Changing a minibinder against a toxin, round by round

A tryptophan sits amid the binding site of the target, a toxin or possibly one domain of it, on a largely helical surface of aromatic and charged side chains. The binder is an 81-residue miniprotein. All structures and binding outcomes here are computer predictions, not measurements.

Target sequence: MKRTIQVMQEADADLKSIWFYGYWNFGINKAEDYARKLYQRFYHLEENELGRKRVDLGNAIFSMPHREHVIYYLVESENVFIMRVLHHSQDALSQISIPIWF

Starting binder: DELAEKAKKYAKEIEELSKKTGKILVHEYYVALSVILEAYENASGEEKEKAKKDLKRILSKVKAILRAEEKGNLDEVLKSF

The two are predicted to dock like this:
């Protein structure tokens, strides 16, 4: 079954920060390449729960590493919600407010 | 600033298209345009000229996406990116 990918507001801000960092430090070509590969990772989530289940963050929460970042997402029957895209050095438990999203 | 005003208009349009279609690659270009526009508006001197060239480049891709939706071939155009 194929799911719809939904980018949550906080993940939108995370993606903008990632894009800005790449653009500022490495230029438009590198930023585009990193972003394209990251967004292609989101496409793979449509068909499968590919990442690590994160019961410590809540029911149906998963994480998946991608280079310097970790994608945190919620899986439902029809949707995958991209909740956060955090640098691997950040603490997910302090950054994710799961009760608000239900 | 004519370029900045044009970019703001396209940012609104591409954001709306992203929400309408649910296509994640359209969202990618909304993010890119938003970031580069902010960089352009906050830059001065040589940095502003560099950001201007980059903004024009992203605007060209955003325009292609918006035109592709009007023509009904959005998926085909996105594959070319």
């Amino acid at each position: 079954m194929k799911r719809t990918i939904q980018v949550m507001q906080e993940a939108d801000a995370d993606l903008k920060s990632i894009w800005f960092y790449g653009y500022w430090n490495f230029g438009i070509n590198k930023a585009e390449d990193y972003a394209r590969k990251l967004y292609q990772r989101f496409y793979h989530l449509e068909e499968n729960e590919l990442g690590r289940k994160r019961v410590d963050l809540g029911n149906a929460i998963f994480s998946m590493p991608h280079r310097e970042h970790v994608i945190y997402y919620l899986v439902e029957s029809e949707n995958v919600f991209i909740m956060r895209v955090l640098h691997h050095s950040q603490d997910a438990l302090s950054q994710i407010s799961i009760p608000i999203w239900f | 600033d004519e370029l900045a005003e044009k970019a703001k208009k396209y940012a609104k349009e591409i954001e709306e298209l992203s929400k309408k279609t649910g296509k994640i690659l359209v969202h990618e270009y909304y993010v890119a345009l938003s970031v580069i526009l902010e960089a352009y508006e906050n830059a001065s001197g040589e940095e502003k000229e560099k950001a201007k060239k980059d903004l024009k480049r992203i605007l060209s891709k955003v325009k292609a996406i918006l035109r592709a939706e009007e023509k009904g071939n959005l998926d085909e155009v996105l594959k070319s990116f």

The binder's second helix lies across that tryptophan, target Trp19, while its third helix meets target Tyr23, Ile28 and Glu32. Each round changes the binder and compares the result with the parent sequence, the best design so far.

Round 1 makes Y29E, replacing a tyrosine that hydrogen-bonds to target Arg36. The complex is predicted to hold about as before, so the parent stays. Glu29 only grazes Arg36, and binder Lys61 now lies near that like charge. The tyrosine's bond seems dispensable.

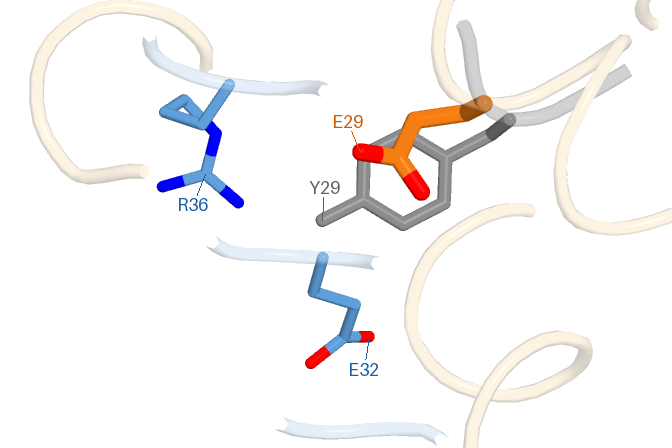
Y29E near target Glu32 and Arg36, with the old side chain gray, the new one orange and target residues blue. Here and below, any dashes link polar atoms that lie close in one sampled model; a bond that most other predictions lack is treated as absent in the text.

Round 2 tries H27M+E28Y. Binder His27 packs on target Val7 and Tyr39 and hydrogen-bonds to Asp12 and Tyr39. Binder Glu28 rests against target Ala35, Arg36 and Tyr39, forming a salt bridge with Arg36 and a hydrogen bond to its backbone. Predicted engagement falls sharply, and the pair is dropped. Met27 packs without hydrogen bonding, Tyr28 trades Arg36 for target Trp19, and binder Lys61 loses its salt bridge to target Glu32. Lost polar contacts may be responsible, but neither change is isolated.

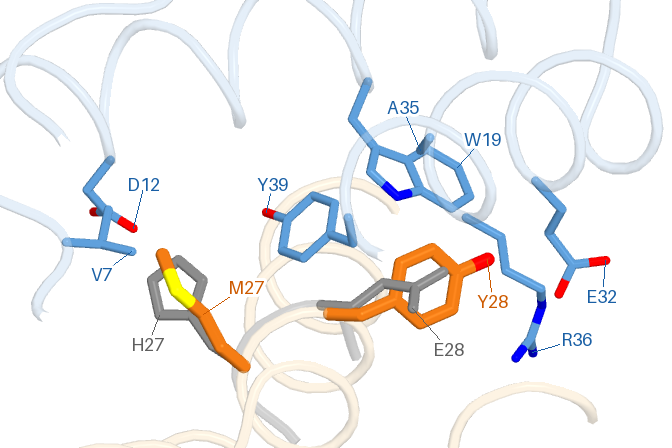
H27M+E28Y with target Val7, Asp12, Trp19, Arg36 and Tyr39.

Round 3 applies H27R alone, to the histidine linking target Val7, Asp12 and Tyr39. It appears to compromise modelled binding and is discarded. Arg27 forms a salt bridge with Asp12 but leaves Val7 and Tyr39. A flexible charged chain probably cannot replace a compact ring that both packs and hydrogen-bonds.

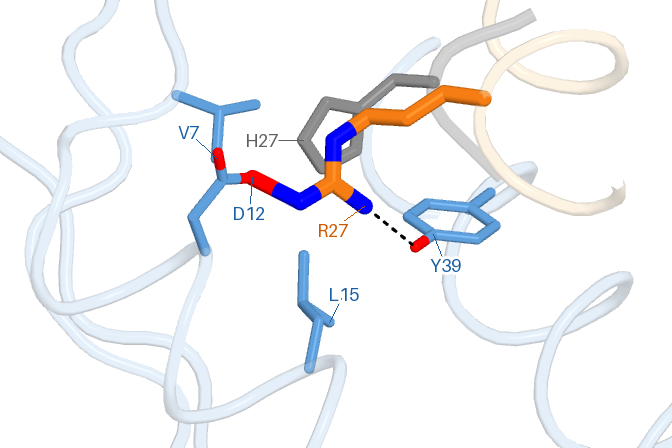
H27R with target Val7, Asp12, Leu15 and Tyr39.

Round 4 combines E28S+K50E. Binder Glu28 spans target Ala35, Arg36 and Tyr39, whereas Lys50 merely brushes target Tyr23 and Gly27. With these changes the predicted complex weakens, and the parent remains. Ser28 reaches only Tyr39, Glu50 has no lasting contact, and binder Tyr29 switches its hydrogen bond from target Arg36 to Glu32. Shortening residue 28 is the likelier cause.

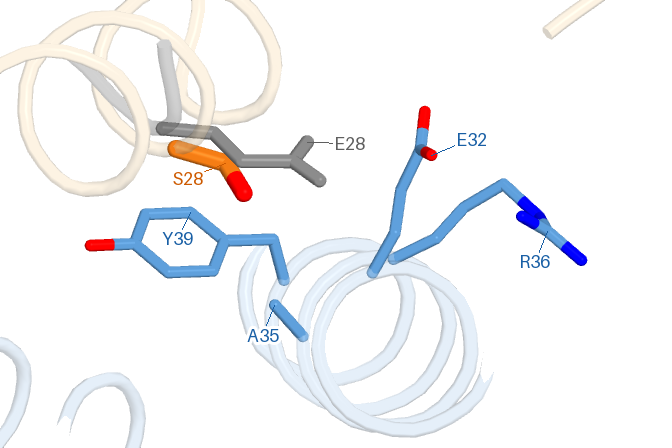
E28S with target Glu32, Ala35, Arg36 and Tyr39.

Round 5 makes E28A by itself, removing the glutamate paired with target Arg36. Computed engagement is lower than the parent's, so the change is set aside. Like serine, Ala28 touches only target Tyr39, and binder Tyr29 again lets go of Arg36. A small side chain here is evidently enough to cause a loss, perhaps through missing charge, missing bulk or both.

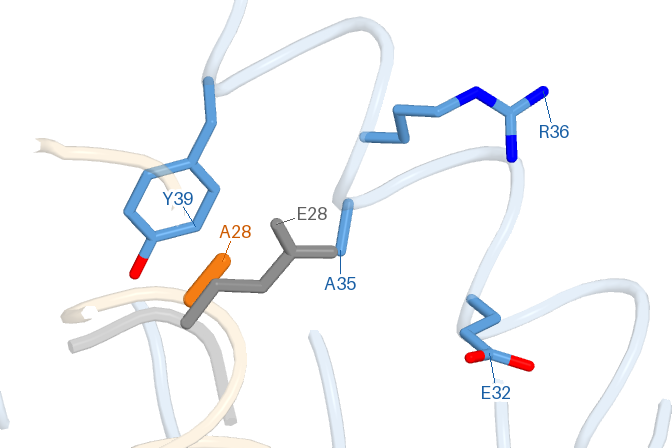
E28A with target Glu32, Ala35, Arg36 and Tyr39.

Round 6 tries L25K+E28F. Binder Leu25 leans on target Tyr43, and Glu28 on Ala35, Arg36 and Tyr39. The pair appears neutral for predicted binding and is not kept. Lys25 still meets Tyr43, while Phe28 retains the glutamate's neighbors and adds target Trp19 and Glu32. Broad packing may make up for the lost salt bridge. The similar Tyr28 fared much worse, but it missed Arg36 and came with H27M.

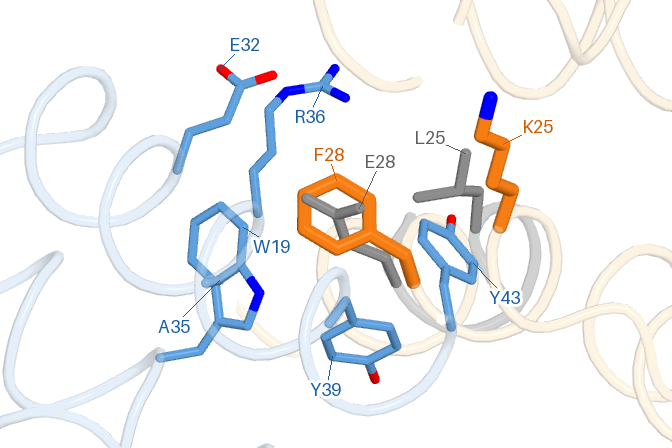
L25K+E28F with target Trp19, Ala35, Arg36, Tyr39 and Tyr43.

Round 7 makes F81V at the binder's C-terminus, whose backbone hydrogen-bonds to target Arg36. The modelled complex stays about as strong, leaving the parent in place. Val81 hardly reaches Arg36, and binder Ile58 slips off target Ile28. A bond from a chain end, which is often mobile, probably contributes little.

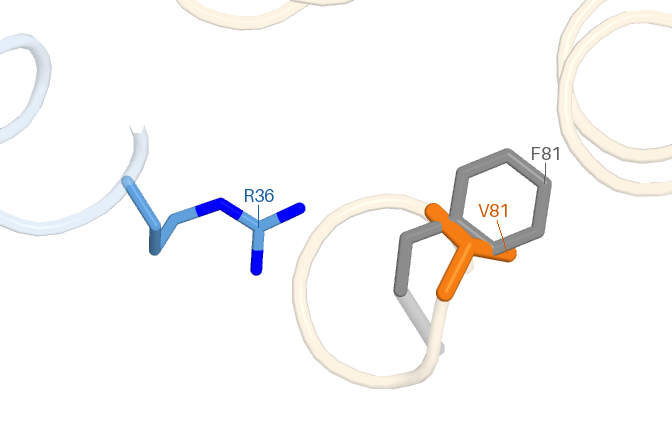
F81V beside target Arg36.

Round 8 introduces D54Q+R57Q. Binder Asp54 hydrogen-bonds to target Tyr23 and packs on it and Ile28. Binder Arg57 touches target Ile28, hydrogen-bonds to Asn29 and forms a salt bridge with Glu32. Predicted engagement is greatly reduced, and both changes are dropped. Gln54 preserves the aspartate's contacts, but Gln57 makes no stable ones, and binder Ile36 leaves target Ile28. This points toward the arginine's loss without proving it.

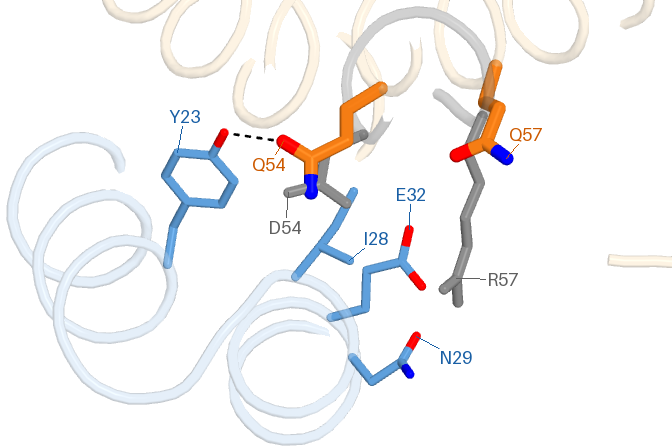
D54Q+R57Q with target Tyr23, Ile28, Asn29 and Glu32.

Round 9 pairs E28F+I58A, replacing the glutamate at target Arg36 and an isoleucine resting on target Ile28. Computed binding seems largely unaffected, so the parent continues. Phe28 covers target Trp19, Ala35, Arg36 and Tyr39, while Ala58 falls out of contact. Binder Arg57 loses target Ile28 and Asn29 but keeps Glu32, suggesting that the salt bridge is its more valuable contribution.

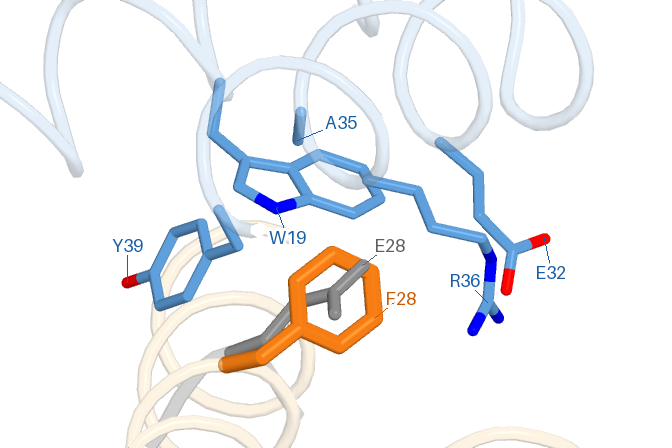
E28F with target Trp19, Glu32, Ala35, Arg36 and Tyr39.

Round 10 tests H27Y+D54L. Binder His27 hydrogen-bonds to target Asp12 and Tyr39, and Asp54 to target Tyr23. The predicted complex weakens severely, and the pair is discarded. No reliable binding arrangement emerges, so there are no contacts to explain the loss or divide the blame.

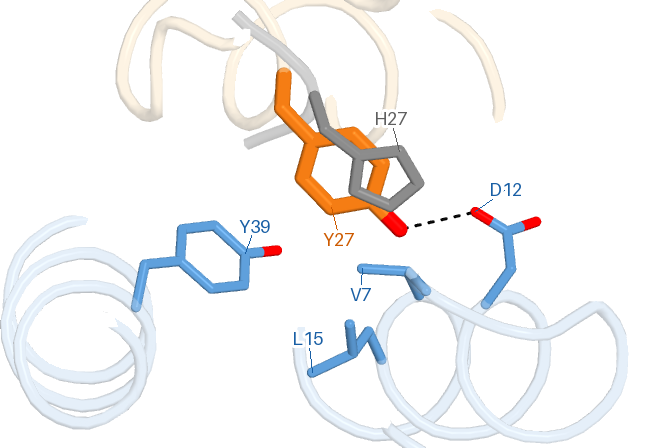
H27Y with target Val7, Asp12, Leu15 and Tyr39.

Round 11 makes I24V+A39V. Binder Ile24 sits against target Tyr39, Phe42 and Tyr43, and binder Ala39 against target Tyr23. Modelled engagement improves, and this becomes the parent sequence. Val24 keeps Phe42 and Tyr43 and exchanges Tyr39 for target Ile5, while Val39 reaches target Phe20 as well as Tyr23. Compact branched side chains plausibly fit these hydrophobic patches better, though the credit cannot be split.

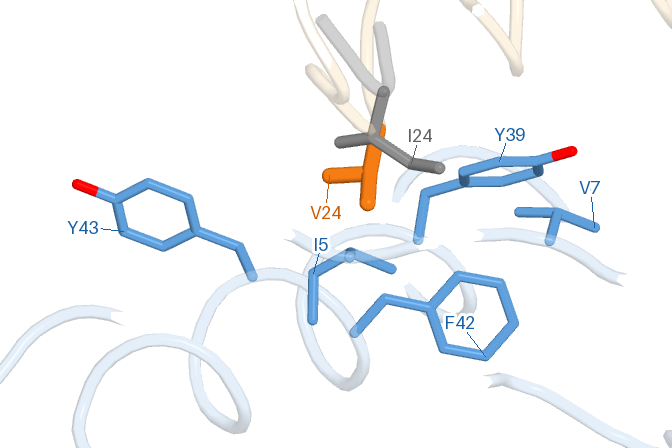
I24V with target Ile5, Val7, Tyr39, Phe42 and Tyr43.

Round 12 applies A68G to a third-helix alanine with no persistent target contact. It appears neutral in the prediction and is not carried forward. Gly68 also stays clear of the target, which probably explains the indifference.

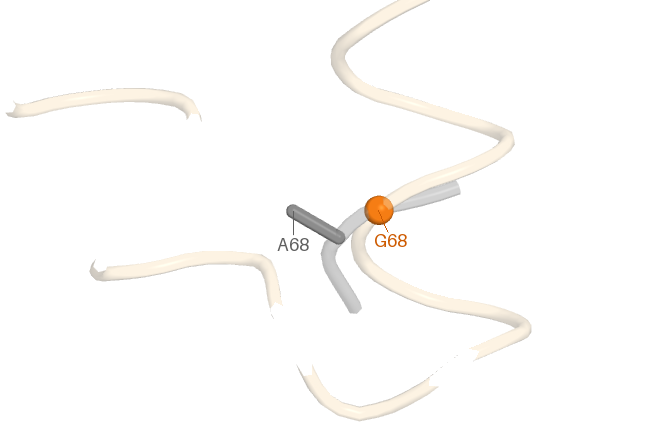
A68G, with no target residue close enough to be drawn.

Round 13 makes K50A, trimming the lysine that skims target Tyr23 and Gly27. The complex is expected to remain about as strong, and the parent stands. Ala50 still brushes Tyr23, and binder Leu25 settles against target Arg36. Position 50 looks peripheral.

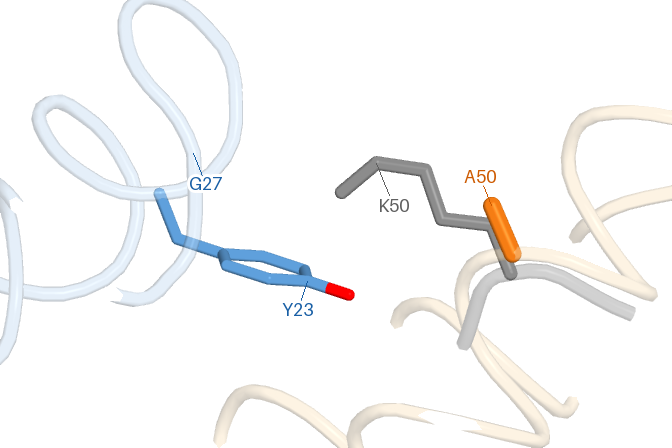
K50A near target Tyr23 and Gly27.

Round 14 tries L25Q. In the current parent, binder Leu25 only grazes target Arg36. Predicted engagement rises, and the change joins the parent sequence. Gln25 has no consistent target contact, so contacts do not explain the gain. A polar side chain may simply suit a position left mostly exposed.

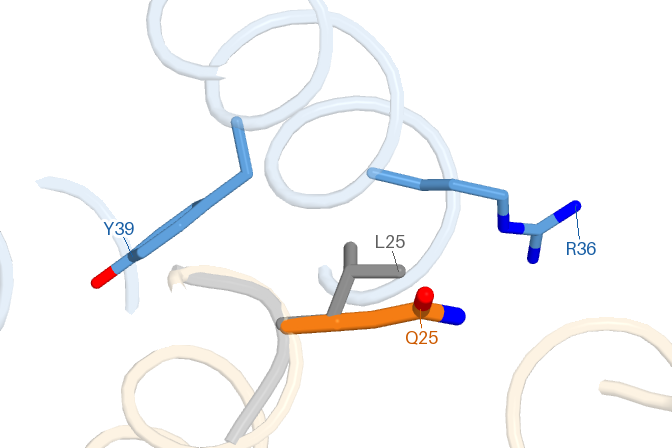
L25Q near target Arg36 and Tyr39.

Round 15 combines A51S+D54E. Binder Ala51 lightly touches target Tyr23, while Asp54 bonds to it and packs on target Ile28. The pair appears to leave computed binding about level and is not retained. Ser51 stays marginal and Glu54 reproduces the aspartate's contacts, as might be expected of conservative changes. Binder Ile36 and Arg57 lose target Ile28, while Ile58 gains Trp19.

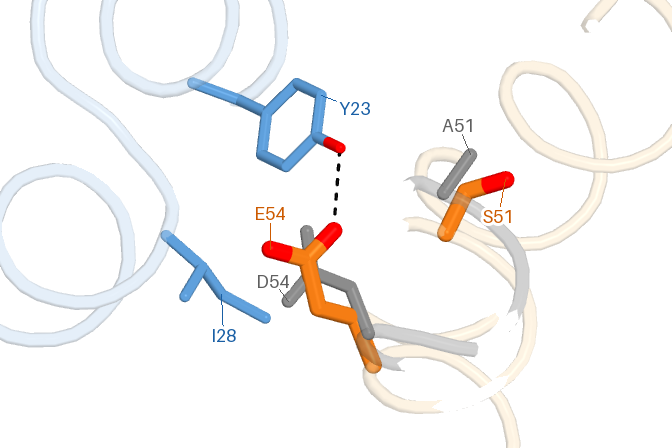
A51S+D54E with target Tyr23 and Ile28.

Round 16 makes D54M, replacing the aspartate that rests on target Tyr23 and Ile28. Owing to this change the modelled complex weakens, and the parent is kept. Met54 abandons Tyr23 and lies against target Trp19, Ile28 and Glu32. Farther away, binder His27 stops packing on target Tyr39, and Glu28 loses Ala35 and the Arg36 backbone. The long nonpolar chain seems to draw the binder into a poorer pose.

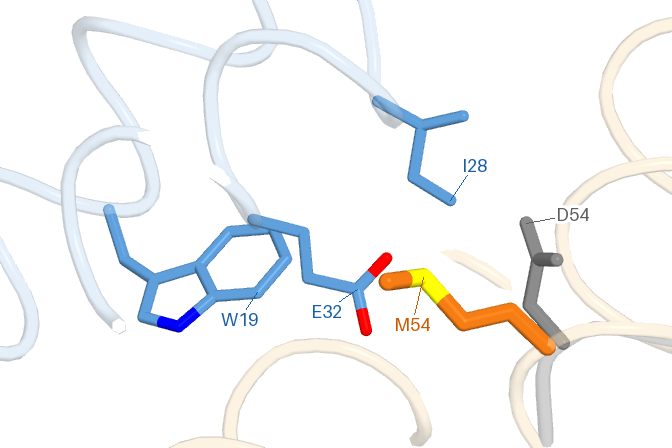
D54M with target Trp19, Ile28 and Glu32, the old binder laid onto the new pose.

Round 17 makes D54P at the same aspartate, the hydrogen-bond partner of target Tyr23. Predicted engagement is comparable to the parent's, and the change is not adopted. Pro54 cannot form that side-chain bond, yet still packs on target Tyr23 and Ile28. Staying seated against this pair may matter more than the bond itself.

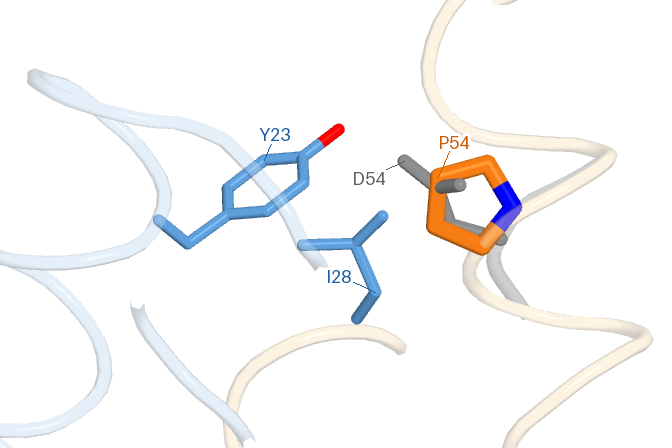
D54P with target Tyr23 and Ile28.

The best design overall is the one from round 14, carrying I24V+L25Q+A39V. It is predicted to bind better than the start, with a confidently modelled interface.

Final binder: DELAEKAKKYAKEIEELSKKTGKVQVHEYYVALSVILEVYENASGEEKEKAKKDLKRILSKVKAILRAEEKGNLDEVLKSF

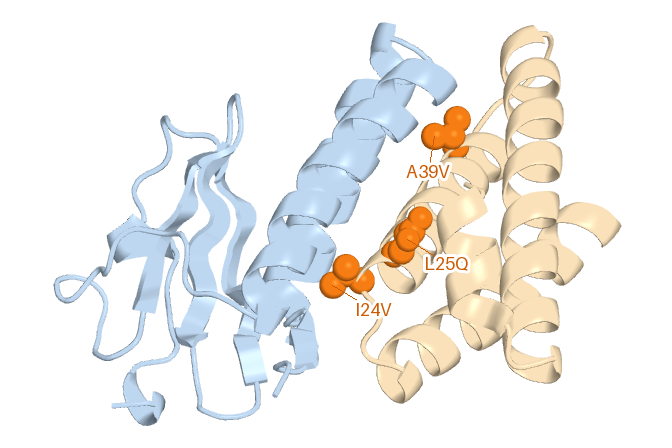
The final complex, with the target pale blue, the binder pale orange and side chains that differ from the start as orange spheres.

For this target, the predictions favor compact hydrophobic side chains along the binder's second helix. Val24 meets target Ile5, Phe42 and Tyr43, and Val39 meets target Phe20 and Tyr23. Between them, binder Val31, Ala32, Val35 and Ile36 cover target Trp19, and Tyr30 hydrogen-bonds to target Lys16, though these positions were never varied.

The predictions also favor histidine at binder position 27, bonded to target Asp12 and Tyr39, since every design replacing it fares worse. Position 28 appears to need a side chain reaching target Ala35, Arg36 and Tyr39: glutamate serves, and phenylalanine is tolerated in the pairs tried. On the third helix, position 54 accepts aspartate, glutamate or proline against target Tyr23 and Ile28, and Arg57 looks worth keeping opposite target Glu32. Glutamine is preferred to leucine at position 25, while positions 29, 50, 68 and 81 tolerate the single changes tested. The predictions argue against arginine at 27, small residues at 28, methionine at 54, and replacing Asp54 and Arg57 together with glutamine.